# Tuning a minibinder against a Bacillaceae enoyl-CoA hydratase

The target is a Bacillaceae protein annotated as an enoyl-CoA hydratase, and the sequence used here may be a single domain of it.

Target sequence: MKNIKKILFTAFAIGCFTIGGANESHAATKTITKKSSYKSLVGLTVATHTATTVFSYDGTKLLSNKAIYTDYWTAPLNGVSSTSSKWDWYDSSSGRSNSLVKFYFGVPTPWGAVGSNYSSRLVTDVYKNGTWK

The starting binder, a helical protein of 89 residues: MSFEEKIDEMLERFEELLPLLKKYEDKMSETQKAYVEGFEAFFKFMRDLRENNPELFEEFMKFMKDPDFEERLSIILEELKILLEAAQS

Structure prediction before any mutation:
């Protein structure tokens, strides 16, 4: 009978809601900053690399609002030849941001700089539950 | 001591210092190794220029005396001085 089926569904639904409680998934955004510093032979800081990762999640998946920012500072005789900011992957379960700065140490001459190179990579893994490493 | 005399002395002292720096390379960061490589490249450049093209070497010495360059070079000379003092202690 139609009324008996409605009564049973109502009682079951009330019991399930009471037992299960209210548990909402909430979208959230996190911003993570990582920094590395590089030193000369005598221990003076000559370069820094700051990587910022922004990701969004709701507990069941990663969300599309995301960003990577790469920043740096160099002391005299040091500079940057290139930077890269990219996601190695970003799917519903996890992502990996990858921030790269290629630095140089160089003595300028009339014929160009004479020196060498070093690099810095900062990687951040992000997860749908809002954790990161 | 004149600027030229300081540079000549640093060329000589770097040849003494380089084997010590290479000996401790396994204790160095990637950046510190890059600094050793950069110093090595620069002093090799200067020595090769002095030996093989004295006219360009004189031109480079005039370039290094330029006040806009001298401040930057002093950073290298000070770091090398500190390393030489540490090596003698």
């Amino acid at each position: 009978m139609k009324n008996i089926k409605k009564i049973l569904f109502t009682a079951f639904a009330i019991g399930c809601f009471t037992i299960g409680g209210a548990n909402e998934s909430h979208a959230a955004t996190k911003t993570i900053t990582k920094k590395s510093s590089y030193k000369s032979l005598v221990g003076l800081t000559v370069a820094t690399h700051t990587a910022t990762t922004v990701f969004s999640y709701d507990g069941t998946k990663l969300l599309s609002n995301k960003a990577i920012y790469t920043d740096y500072w160099t002391a005299p005789l040091n500079g940057v030849s290139s930077t890269s900011s990219k996601w190695d992957w970003y799917d519903s379960s996890s992502g990996r941001s990858n921030s790269l700065v290629k630095f140089y140490f160089g003595v300028p001459t009339p014929w160009g700089a004479v020196g060498s190179n070093y690099s810095s990579r900062l990687v951040t893994d992000v997860y749908k539950n809002g954790t990161w490493k | 001591m004149s600027f030229e005399e300081k540079i000549d002395e640093m060329l000589e002292r770097f040849e003494e210092l380089l084997p010590l720096l290479k000996k401790y390379e396994d204790k160095m960061s990637e950046t510190q190794k890059a600094y050793v490589e950069g110093f090595e490249a620069f002093f090799k450049f200067m020595r090769d220029l002095r030996e093989n093209n004295p006219e360009l070497f004189e031109e480079f010495m005039k370039f290094m005396k330029d006040p806009d360059f001298e401040e930057r070079l002093s950073i290298i000379l000070e770091e090398l001085k500190i390393l030489l003092e540490a090596a003698q202690s």

The site combines strands and loops. Target residues Y38, K39, V46, N78, F105 and S116 to S119 lie in strands, while the loops supply S40 to V42, L44, P76, L77, V107 to W111, V114 and G115.

All structures and outcomes here come from computer prediction, and none has been confirmed by experiment. Every swap is made in the binder, starting from the best design so far.

## E79->M

With E79->M, is binding to the target tightened or loosened? Greatly loosened, by the look of the prediction. In binder helix 4, E79 hydrogen-bonds to target S40 and the backbone of L41 and V42, and also rests against V42. Methionine has similar reach but cannot replace a carboxylate's bonds, which may be why the variant finds no reliable placement.

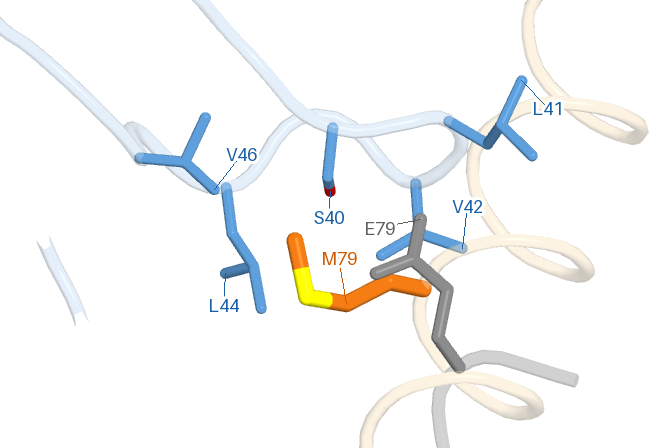
E79->M near target S40, L41 and V42, with the variant laid onto the earlier pose, the old side chain gray, the new one orange and target residues blue. These views use one predicted model apiece and draw its polar contacts as dashes; only those that persist from model to model count as bonds in the text.

## F69->I

Is binding impaired by F69->I? Not at all; it is predicted to be enhanced. In helix 4, F69 touches target V107 and P108, while isoleucine keeps only P108. Binder F42 gains target V114, binder F60 loses target P110, and binder I76 loses target V107. A smaller hydrophobe may let its neighbors settle better, though the contacts do not establish that. The swap is carried forward.

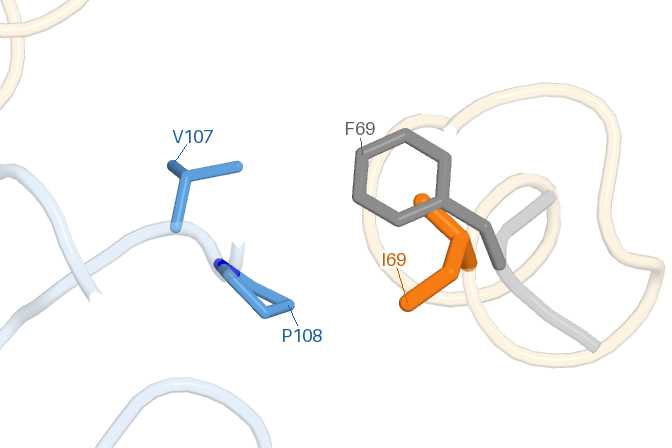
F69->I beside target V107 and P108.

## G38->A

Would you be able to tell me whether G38->A damages the interface? Yes, predicted binding suffers badly. In helix 2, binder G38 makes a backbone hydrogen bond to target S116, and with alanine the complex can no longer be modelled with confidence. The helix probably lies too close to the target here to admit even a methyl group.

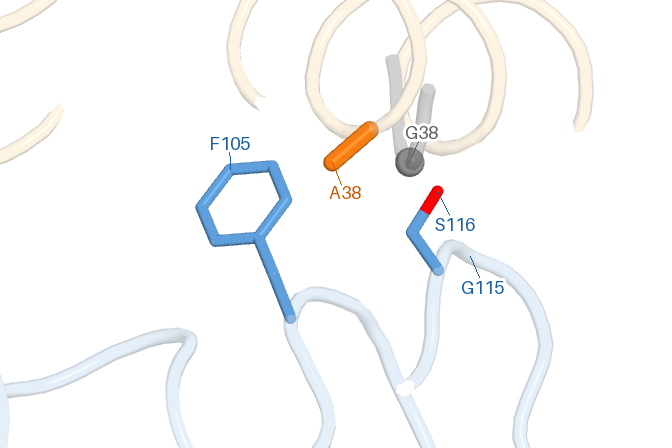
G38->A beside target F105, G115 and S116.

## Q32->E

Where does the Q32->E variant land relative to the best design so far? Below it, in the prediction. Q32, in helix 2, hydrogen-bonds to the backbone of target S40 and touches L41. Glutamate keeps the touch but loses the bond, plausibly because it lacks glutamine's hydrogen donor. Binder M28 also parts from target L41.

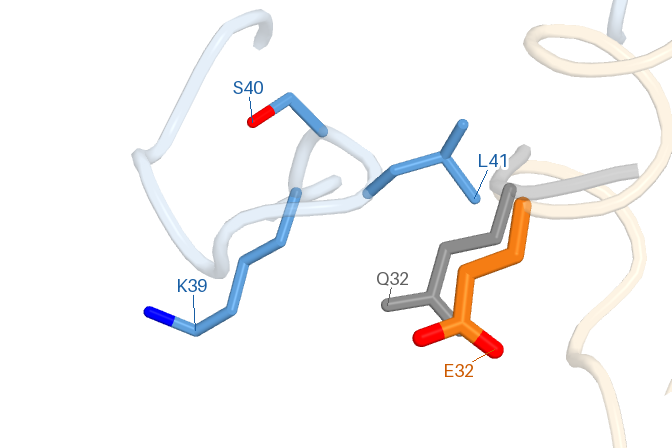
Q32->E beside target K39, S40 and L41.

## F42->M and I82->M

After F42->M and I82->M, does the binder hold the target more or less avidly? Much less avidly, the model suggests. Position 42, in helix 2, trades target V114 for F105 and G106 while keeping V107. Position 82, in helix 4, lets go of target V42. Despite new contacts elsewhere, binder L49 and F60 both lose target W111. Flexible methionines may brace the interface poorly, but neither swap can be blamed alone.

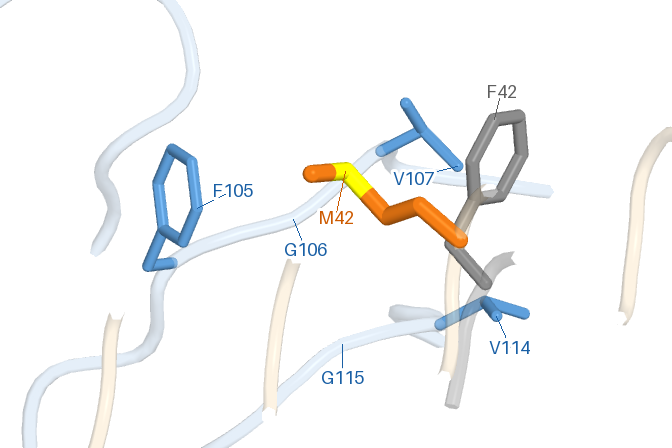
F42->M beside target F105, G106, V107, V114 and G115.

## E79->V

With E79->V, is binding tightened or loosened? Sharply loosened, going by the prediction, which settles on no dependable arrangement. Valine is short and nonpolar, so it cannot reproduce glutamate's hydrogen bonds to the target's S40 to V42 loop. As with methionine, hydrophobic bulk seems a poor substitute.

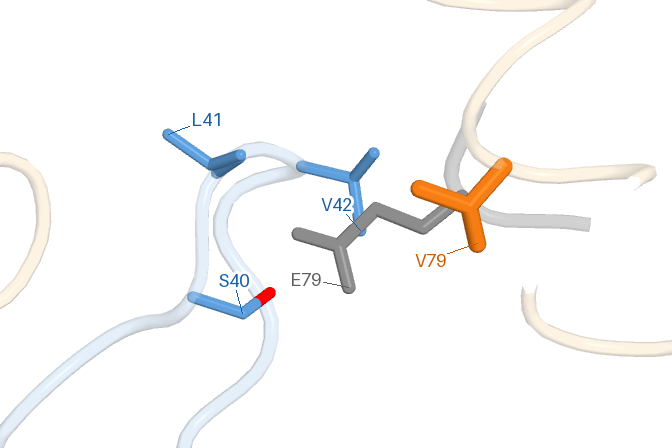
E79->V beside target S40, L41 and V42.

## L21->T and R72->Q

Is binding impaired by L21->T with R72->Q? Yes, it is predicted to be impaired. In helix 1, L21 just grazes target L41, and threonine makes no lasting contact. In helix 4, position 72 keeps target L77 and adds P76, but binder I75 loses target L77 and binder M28 loses target L41. The cost could come from either swap.

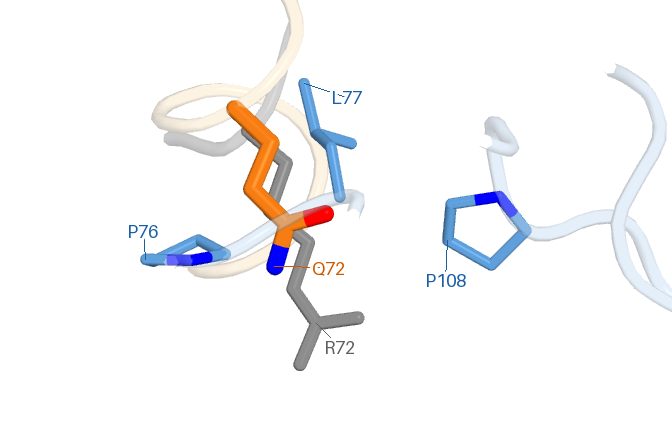
R72->Q beside target P76, L77 and P108.

## Q32->R and L56->A

Can you tell whether Q32->R with L56->A damages the interface? Yes, modelled binding suffers heavily. Yet arginine preserves glutamine's bond to the target S40 backbone and its contact with L41, and alanine, in helix 3, still touches target W111 as leucine does. Alanine may cover that ring less fully, but the contacts leave the drop unexplained.

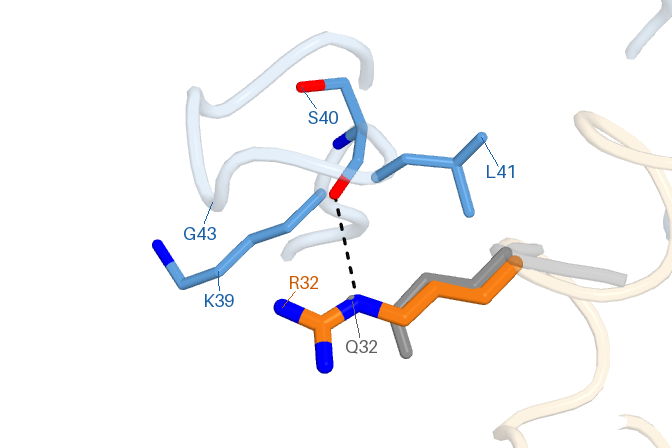
Q32->R beside target K39, S40, L41 and G43.

## L49->A

Where does the L49->A variant land against the best design so far? Far below it, as computed. L49, in helix 2, leans on target W111, which alanine no longer reaches. Binder F45 also loses target T109, and binder M28 and V36 lose target L41. A few new contacts, including binder E59 with target W111, apparently cannot make up for leucine's cover of the large ring.

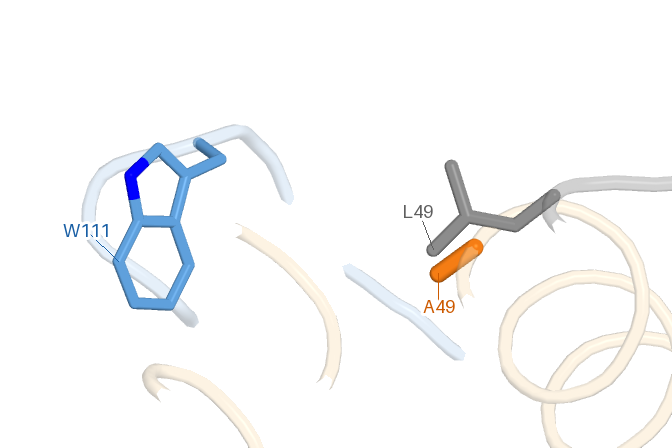
L49->A beside target W111.

## E79->S

After E79->S, is the target bound more or less avidly? Far less avidly, the prediction says, and the binder's position becomes uncertain. Serine can hydrogen-bond, but is probably too short to reach target S40 and the L41 and V42 backbone as glutamate does. Polarity alone appears insufficient.

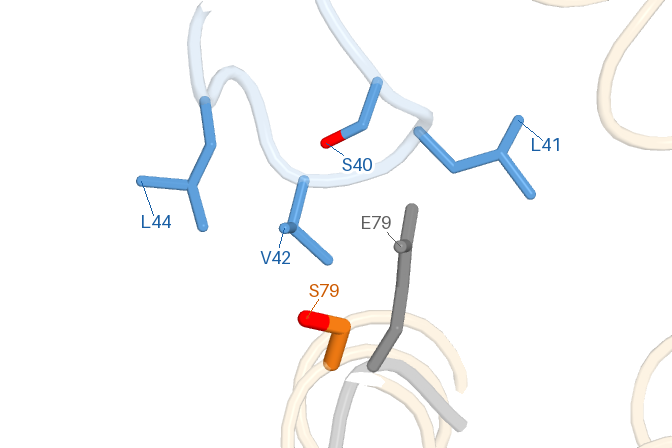
E79->S beside target S40, L41, V42 and L44.

## L56->K and R72->Q

With L56->K and R72->Q, is binding tightened or loosened? Tightened, by the look of the model. Position 56 stays on target W111 and position 72 on target L77, while binder E59 joins in at W111. Lysine can lay its hydrocarbon stem against a ring and leave its charge in water, which may suit this spot. Neither swap is tested alone, so the credit stays with the pair, and both are kept.

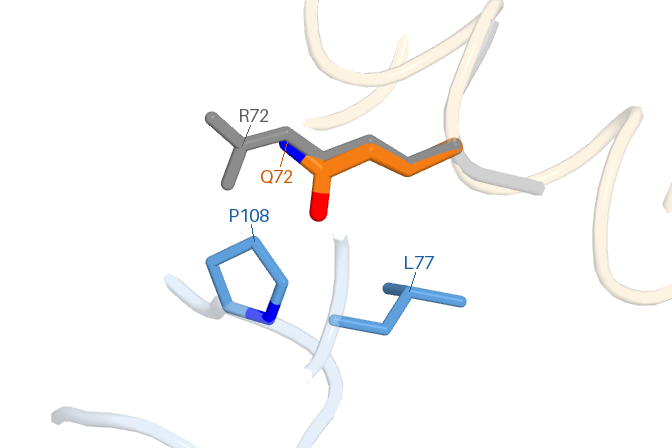
R72->Q beside target L77 and P108.

## Y35->G and F63->D

Is binding impaired by Y35->G with F63->D? Yes, severely in the prediction, which yields no trustworthy complex. Y35, in helix 2, touches target S40, L41, V46 and F105 and hydrogen-bonds to N78. F63, in helix 3, covers target P108, T109 and P110. Glycine removes one ring and aspartate puts charge in place of the other, so either could be responsible.

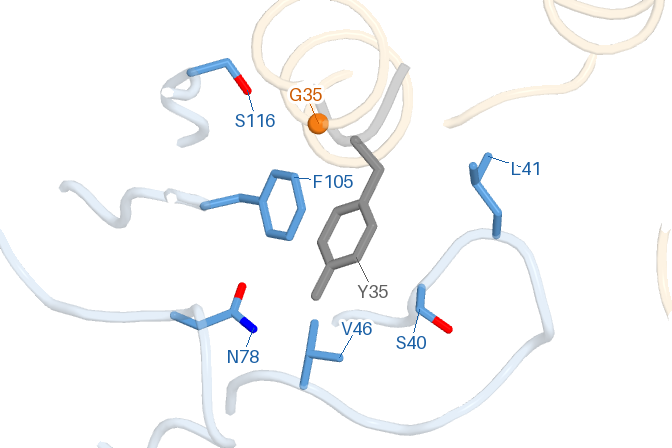
Y35->G near target S40, L41, V46, N78 and F105, with the variant laid onto the earlier pose.

## E79->H

Could you say whether E79->H damages the interface? No, predicted binding holds at about the same level. Histidine gives up glutamate's bonds to the target L41 and V42 backbone, but still hydrogen-bonds to S40 and nestles against S40 and V42. Together with the earlier swaps here, this suggests a need for a polar group with enough reach, charged or not. With no gain, E79 stays.

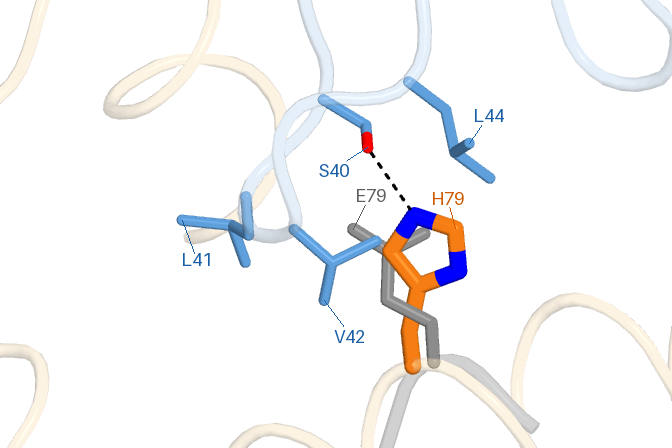
E79->H beside target S40, L41, V42 and L44.

## Q72->I

Where does the Q72->I variant land relative to the best design so far? Below it, by prediction. Both side chains touch target L77, so the extra hydrophobicity buys no new partner. Binder E79 loses its bonds to the target L41 and V42 backbone, hinting that helix 4 shifts. That is an incomplete explanation, since H79 does without those bonds.

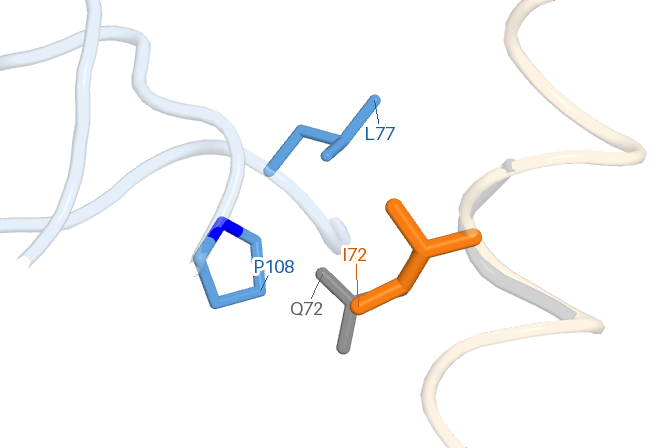
Q72->I beside target L77 and P108.

## F63->L and I82->M

After F63->L and I82->M, does the binder grip more or less avidly? Much less avidly, as modelled. Of phenylalanine's target partners P108, T109 and P110, leucine retains only P110, and methionine again loses target V42. Binder M28, V36 and F39 all leave target L41, though new contacts form around target P76, L77 and V107. The binder seems to shift, and the two swaps' effects cannot be separated.

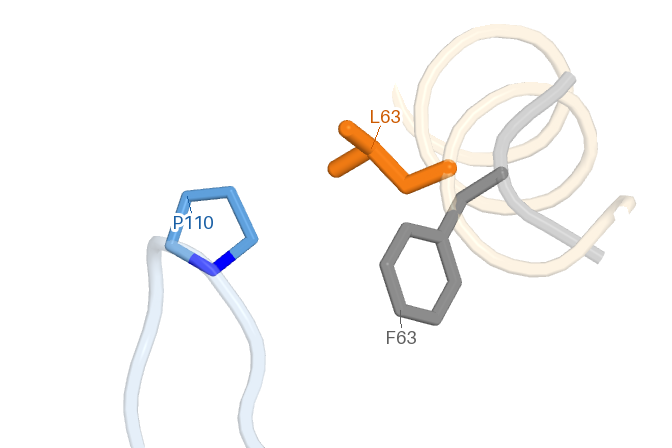
F63->L beside target P110, with the old binder laid onto the new pose.

## L21->F and I75->K

With L21->F and I75->K, is binding tightened or loosened? Loosened, judging by the prediction. Phenylalanine turns a glancing contact with target L41 into a full one, although binder M28 loses that residue. In helix 4, lysine abandons I75's contacts with target P76 and L77. Uncovering this nonpolar patch may outweigh the gain, but neither swap is isolated.

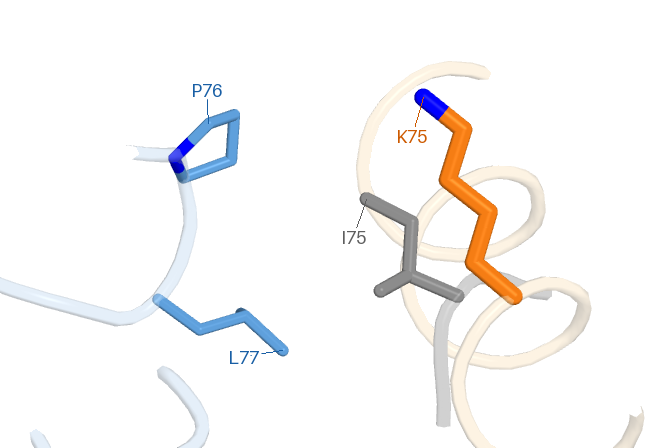
I75->K beside target P76 and L77.

## A34->H

Is binding impaired by A34->H? Yes, the model has it badly impaired. In helix 2, histidine keeps alanine's backbone bond to target S116 and its contact with Y118, and adds a bond to the N117 backbone. However, binder M28 loses target L41, and binder E79 loses both bonds to the target backbone. The larger side chain may lever the binder out of position, costing more than its new bond earns.

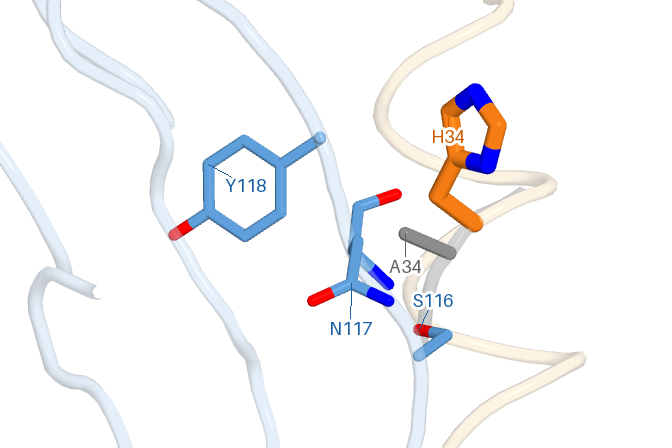
A34->H beside target S116, N117 and Y118.

## F39->I

Would you be able to tell me whether F39->I damages the interface? No, it is predicted to benefit binding. In helix 2, binder F39 touches target L41 and F105; isoleucine keeps only F105. Binder M28 and V36 also leave target L41, but binder I76 gains target F105. At target S116, binder E37 forms a hydrogen bond, while binder A34 trades its backbone bond for simple contact. Trimming the ring may let the helix seat better along this strand. The swap is kept.

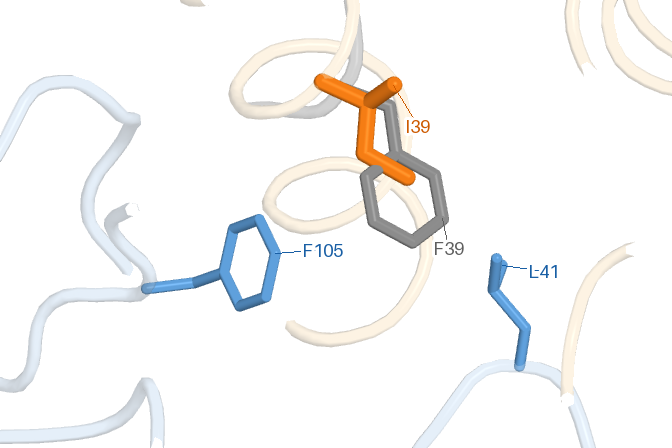
F39->I beside target L41 and F105.

## Y35->D and G38->L

Where does the variant with Y35->D and G38->L land against the best design so far? Far below it in the prediction, with no convincing docked arrangement. Aspartate replaces the ring that spans target S40, L41, V46 and F105 and bonds to N78. Leucine adds bulk where glycine skims target F105 and V114 to S116. Given the alanine result, crowding alone could suffice, so the cost of losing tyrosine remains uncertain.

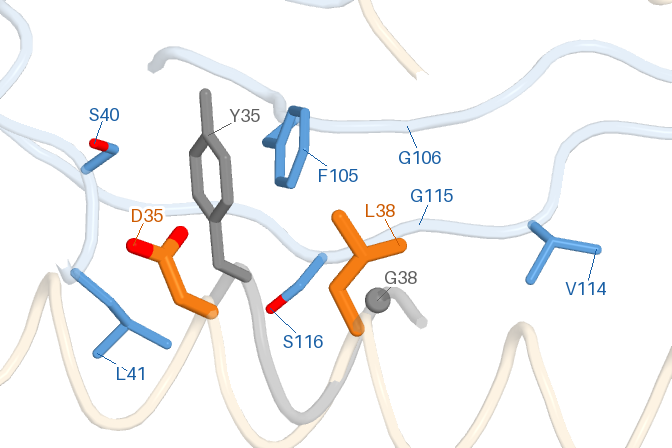
Y35->D and G38->L beside target S40, L41, F105, G106 and V114 to S116.

## What this target wants from a binder

The best design overall carries F39->I, L56->K, F69->I and R72->Q. It is predicted to bind far better than the starting design, through a confidently modelled interface.

Its sequence: MSFEEKIDEMLERFEELLPLLKKYEDKMSETQKAYVEGIEAFFKFMRDLRENNPEKFEEFMKFMKDPDIEEQLSIILEELKILLEAAQS

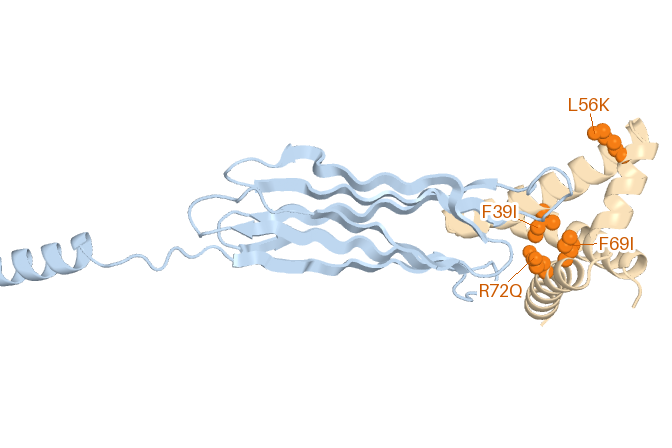
The whole final complex, with the target pale blue, the binder pale orange and the side chains that differ from the start as orange spheres.

At the target's S40 to V42 loop, the predictions favor polar side chains with reach: glutamate or histidine at binder position 79, and glutamine over glutamate at 32. Nonpolar or very short residues at 79 are best avoided. Along the target strand around S116, they favor a low profile, with glycine at binder 38 and alanine over histidine at 34.

The rest of the modelled interface is largely hydrophobic. Binder L49 covers target W111 and should not shrink to alanine. Binder Y35, F42, F63, I75 and I82 hold target F105, V107, P108 to P110, P76 with L77, and V42, respectively. They are prudent to keep, although each is changed only alongside another swap.

Bigger and greasier is not always preferred. The predictions favor isoleucine over phenylalanine at binder 39 and 69, and the polar pair K56 and Q72 beside target W111 and L77. Above all, they favor side chains that fit the available space, and an added contact can cost more than it brings.